# Substitutions in a minibinder against a phage metallopeptidase domain

Our target is a phage metallopeptidase domain-containing protein from Burkholderiales.

Target sequence: MKWLTRDTVRAPYLLLCLTEAEYARAVRHCAVRNPEGWLDEERQAACVHTWEKDGALVCVVCLAPDSLERDPVAVILTLVHEAVHVFQRMCDSIGESAPSREFEAYSIERISEALIFEYRRRYQGGKP

Starting minibinder: SNEVLGLSPQEILEVLKRLKDEEYFKNFISSLSEDDARIFLAASIIILIRAIKIVDEGSKVEPSNFDFDKMSVEDLHELVKKLVDILESKLN

The two are predicted to dock like this:
């Protein structure tokens, strides 16, 4: 399990899960009570879960189980989309309701970069 | 740096040019609220501008050239498509 960190702003702990087992490990690690199901595989390509651990926001992005076998272009676009949700959860946790457009774009770029690096690391580690 | 999102300008083009397909775009944003769609498109525009700057340091395209708060989702999508075309042109 590899936590993806943010820069100097009080950023969420960020995790990418490609399997239900990875999600279950994150749930145990964070001692989450009554956890949500990791992904509605019939309806969702991805989702974001948010928790609090020791006063910090934790965001767990889950992708559909076959994401490493899918078109990587579509997966990367999905990760940018999920980064929007992570950004919204971050704003909610700090009480920010009207961030500047530049702060939004920069934050989403940084979150997306972290998710995409992890996705590509796992994609490149698998055989094509 | 020669990368945006850890991707080369060519890789950025390959990902974001998918948004030129009207049916794909419509389906992609169908699960997003209007606010979320605007945020996604604004981020895409910034990413494209940065990729264009890497390929052409003399580019005059800057985020400050656009008033995102006054642009509809349709306006933002049209700008994404124009920037994709610009990036593609510079990479050929």
């Amino acid at each position: 399990m590899k936590w993806l960190t943010r820069d100097t702003v009080r950023a969420p702990y960020l995790l990418l899960c490609l399997t239900e087992a990875e999600y279950a490990r994150a749930v145990r690690h964070c001692a989450v009570r009554n956890p949500e199901g990791w992904l509605d595989e019939e309806r969702q390509a991805a989702c974001v879960h948010t928790w609090e651990k020791d006063g910090a926001l934790v965001c767990v992005v889950c992708l559909a189980p076959d994401s490493l076998e899918r078109d990587p272009v579509a997966v990367i676009l999905t990760l940018v989309h999920e980064a929007v949700h992570v950004f919204q959860r971050m704003c909610d946790s700090i009480g920010e309701s009207a961030p500047s457009r530049e702060f939004e774009a920069y934050s989403i770029e940084r979150i997306s970069e972290a998710l995409i690096f992890e996705y590509r690391r796992r994609y490149q580690g698998g055989k094509p | 740096s020669n990368e945006v999102l850890g991707l080369s300008p060519q890789e950025i083009l390959e990902v974001l040019k998918r948004l030129k397909d009207e049916e794909y775009f419509k389906n992609f944003i169908s699960s997003l609220s209007e606010d979320d769609a605007r945020i996604f498109l604004a981020a895409s525009i910034i990413i494209l501008i940065r990729a264009i700057k890497i390929v052409d340091e003399g580019s005059k395209v800057e985020p400050s050239n656009f008033d995102f708060d006054k642009m509809s989702v349709e306006d933002l999508h049209e700008l994404v498509k124009k920037l994709v075309d610009i990036l593609e042109s510079k990479l050929n």

Every structure and binding effect here is computed, not measured, and would need confirming by experiment.

## R50K

The R50K mutant is predicted to bind about as tightly as the starting design, our first baseline. In the binder's third helix, Arg50 rests against the target's Glu109 and forms a salt bridge with it. Lysine does both too, so either positive side chain seems to serve. We keep the baseline.

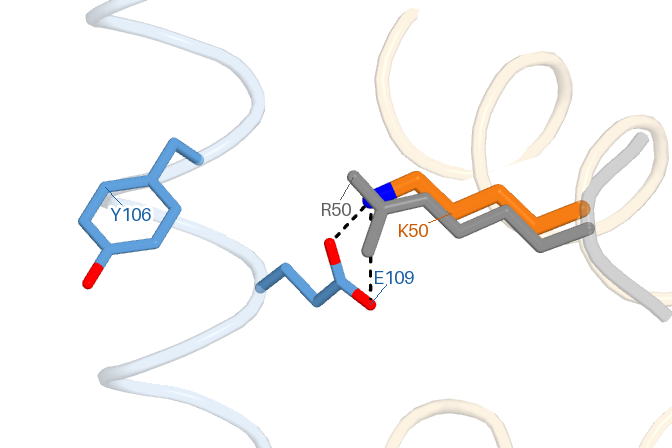
R50K, with the old side chain in gray, the new one in orange, and the target's Tyr106 and Glu109 in blue. These views use one predicted model apiece and draw its polar contacts as dashes; the text counts only contacts that most of the models share.

## R18F

With R18F in place, the binder is predicted to underperform the baseline. Arg18, in its first helix, pairs with the target's Asp71 while lying across Val73 and Leu77. Phenylalanine offers a nonpolar surface but no charge, so the missing salt bridge is a plausible cause, although the mutant cannot be placed reliably on the target.

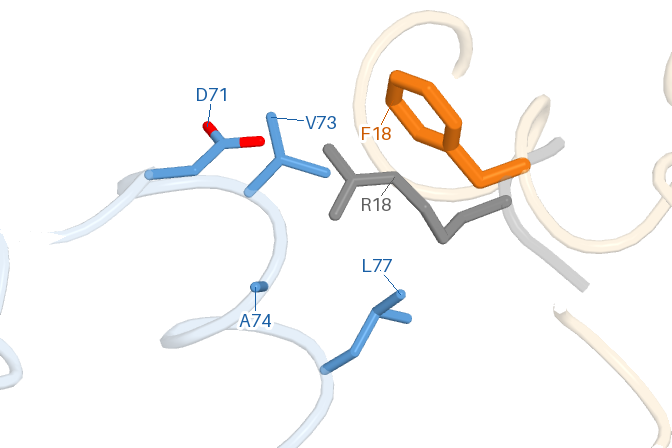
R18F beside the target's Asp71, Val73, Ala74 and Leu77.

## L5R, F40L and I46A

The modelled complex with L5R, F40L and I46A holds together less tightly than the baseline. Originally, loop residue Leu5 touches the target's Glu109, Glu113 and Ile116. From the third helix, Phe40 covers the target's Val80 and Val84, and Ile46 meets its Ala105. The mutant's position is uncertain, but each substitution gives up nonpolar surface, and any could contribute.

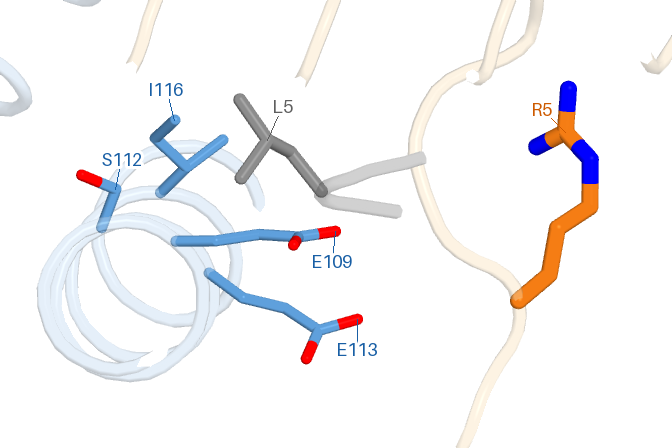
L5R, laid onto the baseline pose, near the target's Glu109, Ser112, Glu113 and Ile116.

## L32Y, R38M and D69L

Taken together, L32Y, R38M and D69L are expected to weaken binding. The binder's loop residue Leu32 leans on the target's His81. The target's Arg101 faces a like charge from Arg38 in our third helix and a salt bridge from our loop residue Asp69. This mutant removes attraction and repulsion alike while adding a bulky ring at position 32. No dependable pose emerges to help separate those effects.

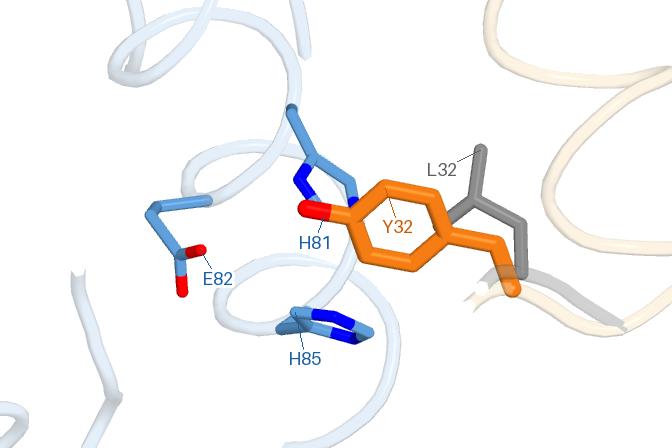
L32Y, superimposed on the baseline pose, near the target's His81, Glu82 and His85.

## V4L, L5A and Y24F

Carrying V4L, L5A and Y24F, the binder matches the baseline in predicted strength. Loop position 4 goes from grazing the target's Glu109 to no steady contact, and Ala5 retains only a faint touch on its Glu113. In the second helix, Phe24 keeps tyrosine's contact with the target's Leu77 and adds Ala74. Gains may offset losses, or all may be minor. None of these substitutions is kept.

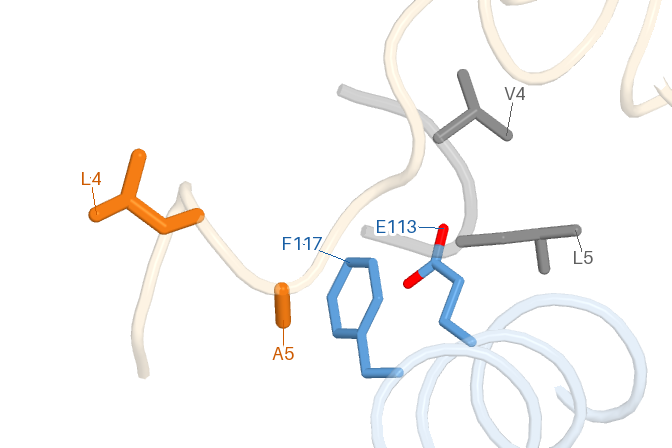
L5A and V4L near the target's Glu113 and Phe117, with the old binder laid onto the new pose.

## R18K

The R18K mutant is computed to bind about as tightly as the baseline, which stays. Lysine holds the salt bridge to the target's Asp71 and the contact with Val73, but lets go of Leu77. Set beside R18F, this suggests that charge matters more here than broad nonpolar contact.

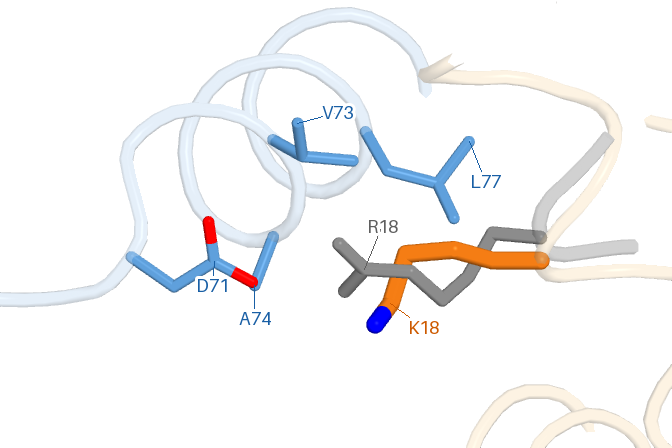
R18K beside the target's Asp71, Val73, Ala74 and Leu77.

## L7E, I39Y and F68E

With L7E, I39Y and F68E in place, predicted binding falls below the baseline. The binder's loop residues Leu7 and Phe68 lie against the target's Arg120 and Arg101, respectively, while Ile39 in the third helix fits among the target's Val84, Glu104 and Ile108. Glutamates near arginines sound attractive, but they sacrifice nonpolar packing, and tyrosine may be too large. Without a trustworthy pose, these remain guesses.

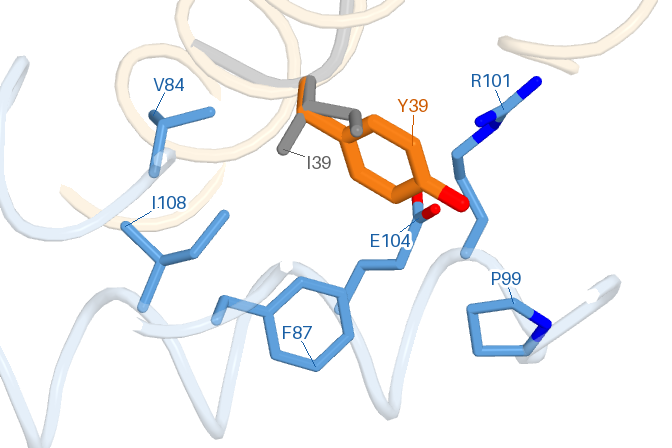
I39Y, overlaid on the baseline pose, with target residues including Val84, Phe87, Glu104 and Ile108.

## L32M

The complex with the L32M mutant is predicted to be far tighter than the baseline. Both side chains reach from the loop to the target's His81, so the contacts alone do not explain the gain. Perhaps flexible, unbranched methionine settles better against the ring. This becomes our baseline.

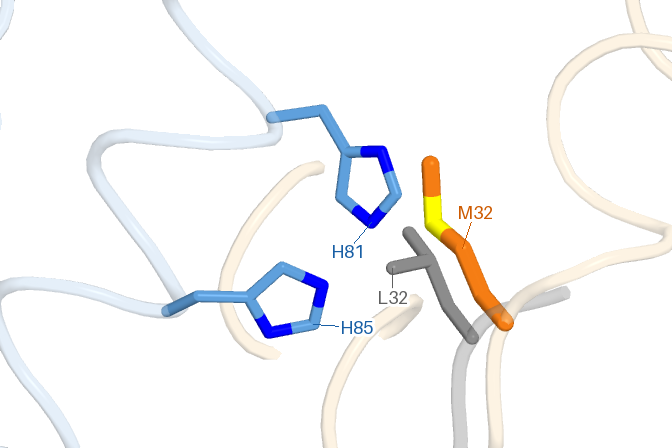
L32M beside the target's His81 and His85.

## L7F, F28M and M32L

As a set, L7F, F28M and M32L are expected to make binding far weaker. In the baseline, Leu7 only brushes the target's Ile116 and Arg120, Phe28 of the second helix meets the target's Leu77, and Met32 meets its His81. The mutant finds no convincing placement. Undoing the methionine is an obvious suspect, but the other substitutions may share the blame.

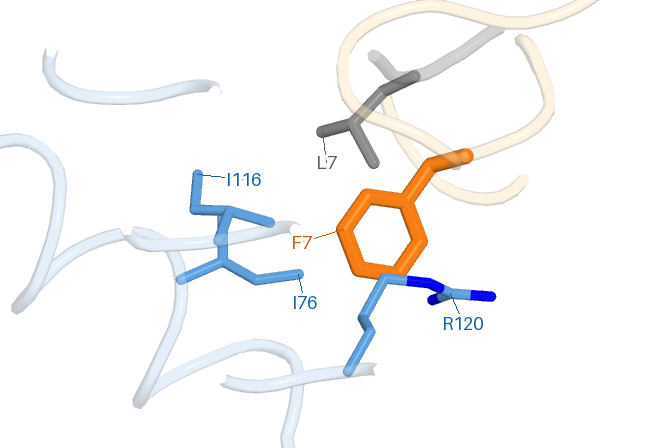
L7F near the target's Ile76, Ile116 and Arg120.

## L16F

Carrying L16F, the binder forms a stronger predicted interaction than the baseline. Leu16, in the first helix, scarcely reaches the target's Leu77, whereas phenylalanine sits against it, plausibly filling a nonpolar gap. The binder's Arg38 also no longer lies close to the target's Arg101. We carry Phe16 forward with Met32.

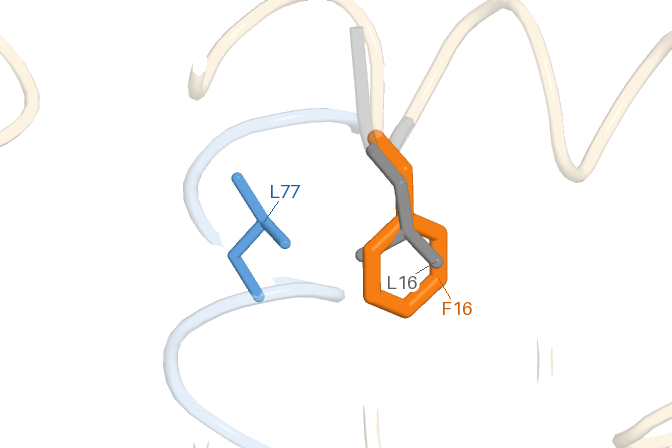
L16F beside the target's Leu77.

## F40I, R50Q and D69N

The mutant with F40I, R50Q and D69N is predicted to bind far less tightly than the baseline. Position 40 keeps the target's His81 but trades Val80 for Val84. At binder positions 50 and 69, salt bridges to the target's Glu109 and Arg101 become hydrogen bonds. Losing the ring, the charge pairs or both could account for the drop.

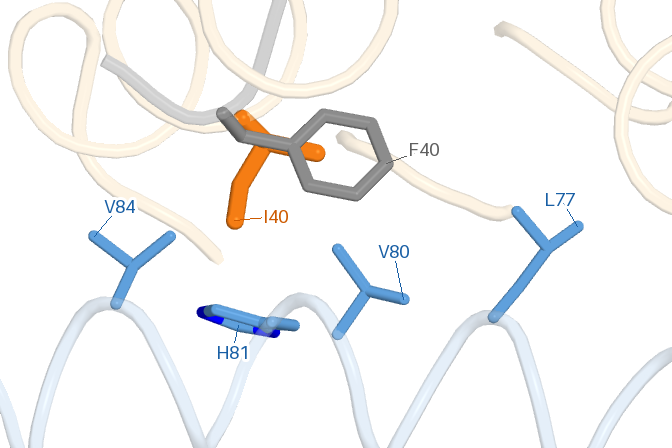
F40I among the target's Leu77, Val80, His81 and Val84.

## R38K, I39A and R50K

With R38K, I39A and R50K in place, the binder is predicted to outperform the baseline. Where Arg38 has no stable partner, Lys38 lies against the target's Arg101. Ala39 keeps the target's Val84 and Glu104 with less bulk, and Lys50 adds its Tyr106 while retaining the Glu109 bridge.

Elsewhere, the binder's Leu5 and Leu7 gain contacts and its Asp69 loses the salt bridge, so the binder may be seating itself differently. R50K alone is neutral in the starting design, and we cannot credit any single substitution here. All three enter the baseline.

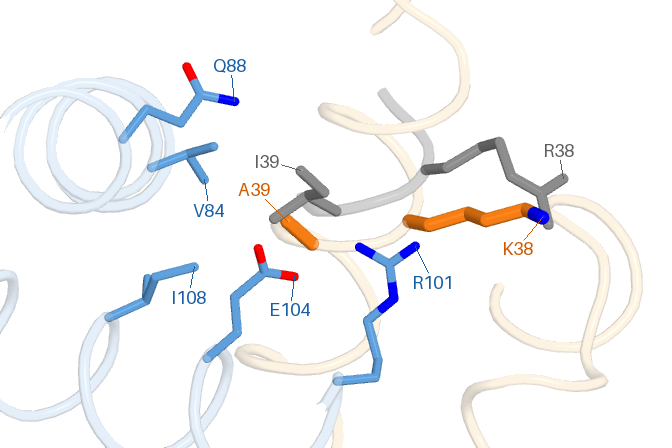
I39A and R38K near the target's Val84, Gln88, Arg101, Glu104 and Ile108.

## D36Q

The modelled D36Q complex is about as tight as the baseline. Asp36, in the third helix, touches the target's Val84 and hydrogen-bonds to its Gln88. Glutamine preserves both and adds packing against Gln88, so the charge appears dispensable. We keep aspartate.

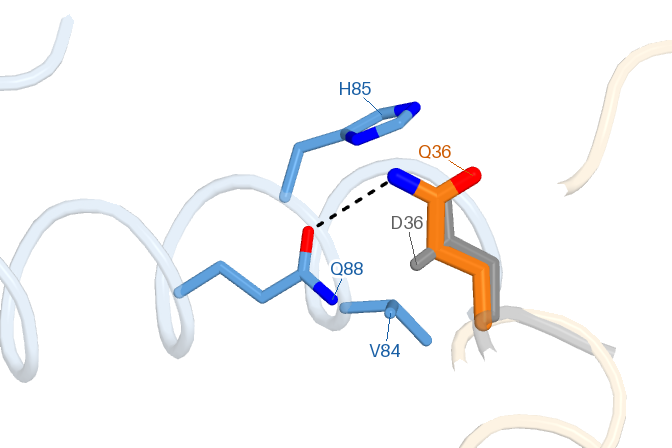
D36Q beside the target's Val84, His85 and Gln88.

## P63M

Taken alone, P63M is expected to leave binding about the same. Proline and methionine both merely skim the target's Glu102 and Tyr106, suggesting that this loop position is peripheral. The baseline stands.

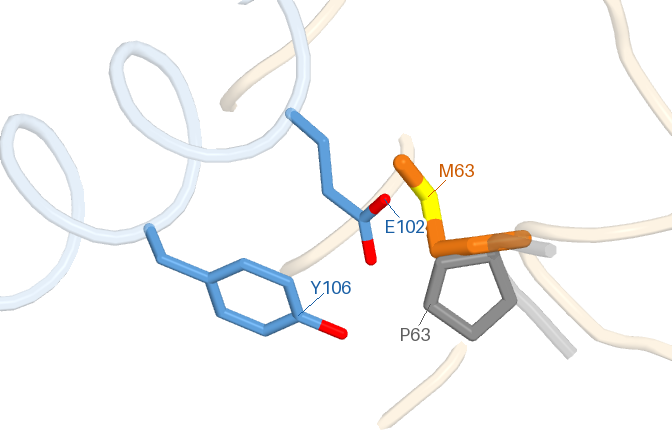
P63M near the target's Glu102 and Tyr106.

## V15L

Carrying V15L, the binder forms a weaker computed interaction than the baseline. From the first helix, either side chain contacts the target's Val73, Ile76 and Leu77. But look at the neighbors: the binder's Leu19 loses the target's Leu77, and the binder's Phe28 loses Thr78 and His81. The larger leucine may prop them away, and valine stays.

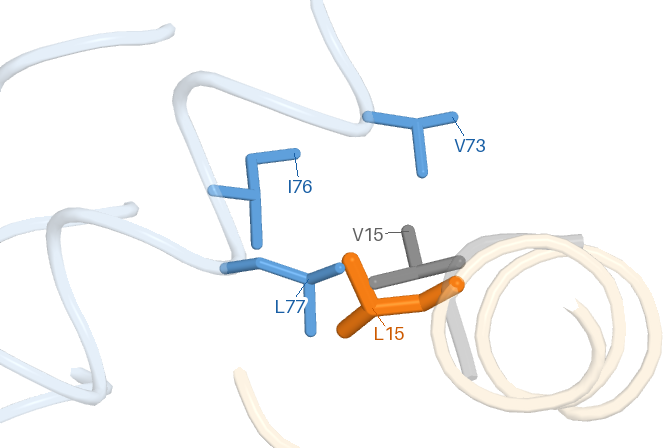
V15L against the target's Val73, Ile76 and Leu77.

## G6Y

The G6Y mutant is predicted to bind about as tightly as the baseline. Tyrosine keeps this loop's backbone hydrogen bond to the target's Arg120 and adds contact with Glu113 and Ile116. Meanwhile, the binder's Leu5 loses the target's Glu109, Ser112 and Glu113. It looks like an even trade, and we retain glycine.

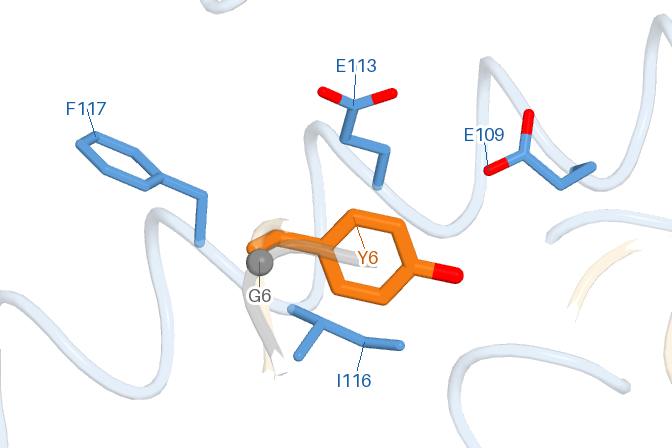
G6Y near the target's Glu109, Glu113, Ile116 and Phe117.

## D36E

With D36E in place, predicted binding matches the baseline, which stays. Glutamate keeps the target's Val84 and reaches His85, but drops the hydrogen bond to Gln88. That bond therefore seems replaceable.

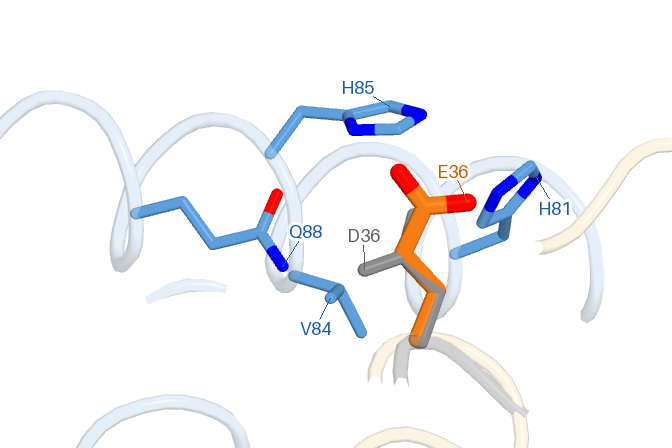
D36E beside the target's His81, Val84, His85 and Gln88.

## S31Q

The S31Q complex is computed to be about as tight as the baseline. This loop position exchanges a glancing touch on the target's His81 for one on its Arg43, probably too faint to matter. We keep serine.

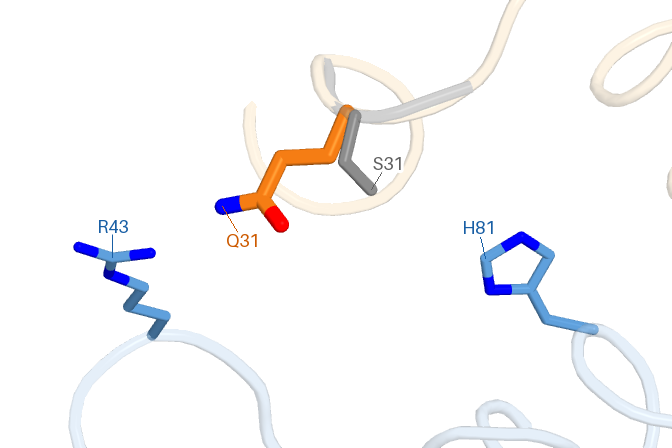
S31Q near the target's Arg43 and His81.

## What the predictions favor

The best design carries L16F, L32M, R38K, I39A and R50K. It has a confidently modelled interface and is predicted to bind far better than the start.

Final sequence: SNEVLGLSPQEILEVFKRLKDEEYFKNFISSMSEDDAKAFLAASIIILIKAIKIVDEGSKVEPSNFDFDKMSVEDLHELVKKLVDILESKLN

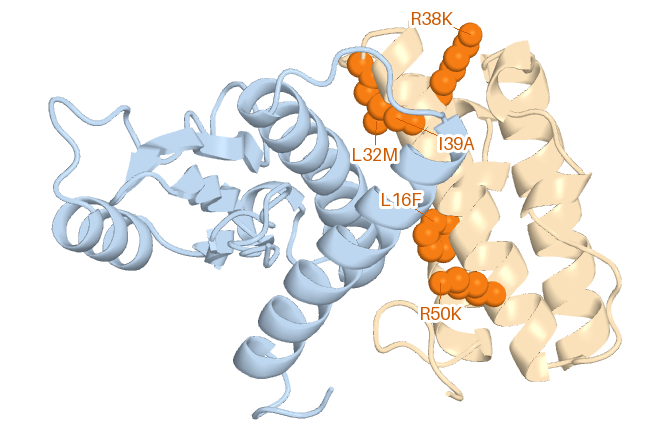
The final complex, with the target pale blue, the binder pale orange and the substituted side chains as orange spheres.

So what does this target want? The predictions favor well-fitted nonpolar side chains along its helix from Val73 to Val84. On the binder, that means methionine at 32, phenylalanine at 16 and compact valine at 15, alongside the rings of Phe28 and Phe40. Alanine at 39 is favored in company with lysines at 38 and 50.

Around that core, the predictions support positive side chains at binder positions 18 and 50, facing the target's Asp71 and Glu109. Binder positions 6, 31, 36 and 63 tolerate the substitutions tried. Avoid leucine at 15 or 32 and phenylalanine at 18, and be wary of shrinking Phe40 or neutralizing position 50, though those last warnings rest only on combined substitutions.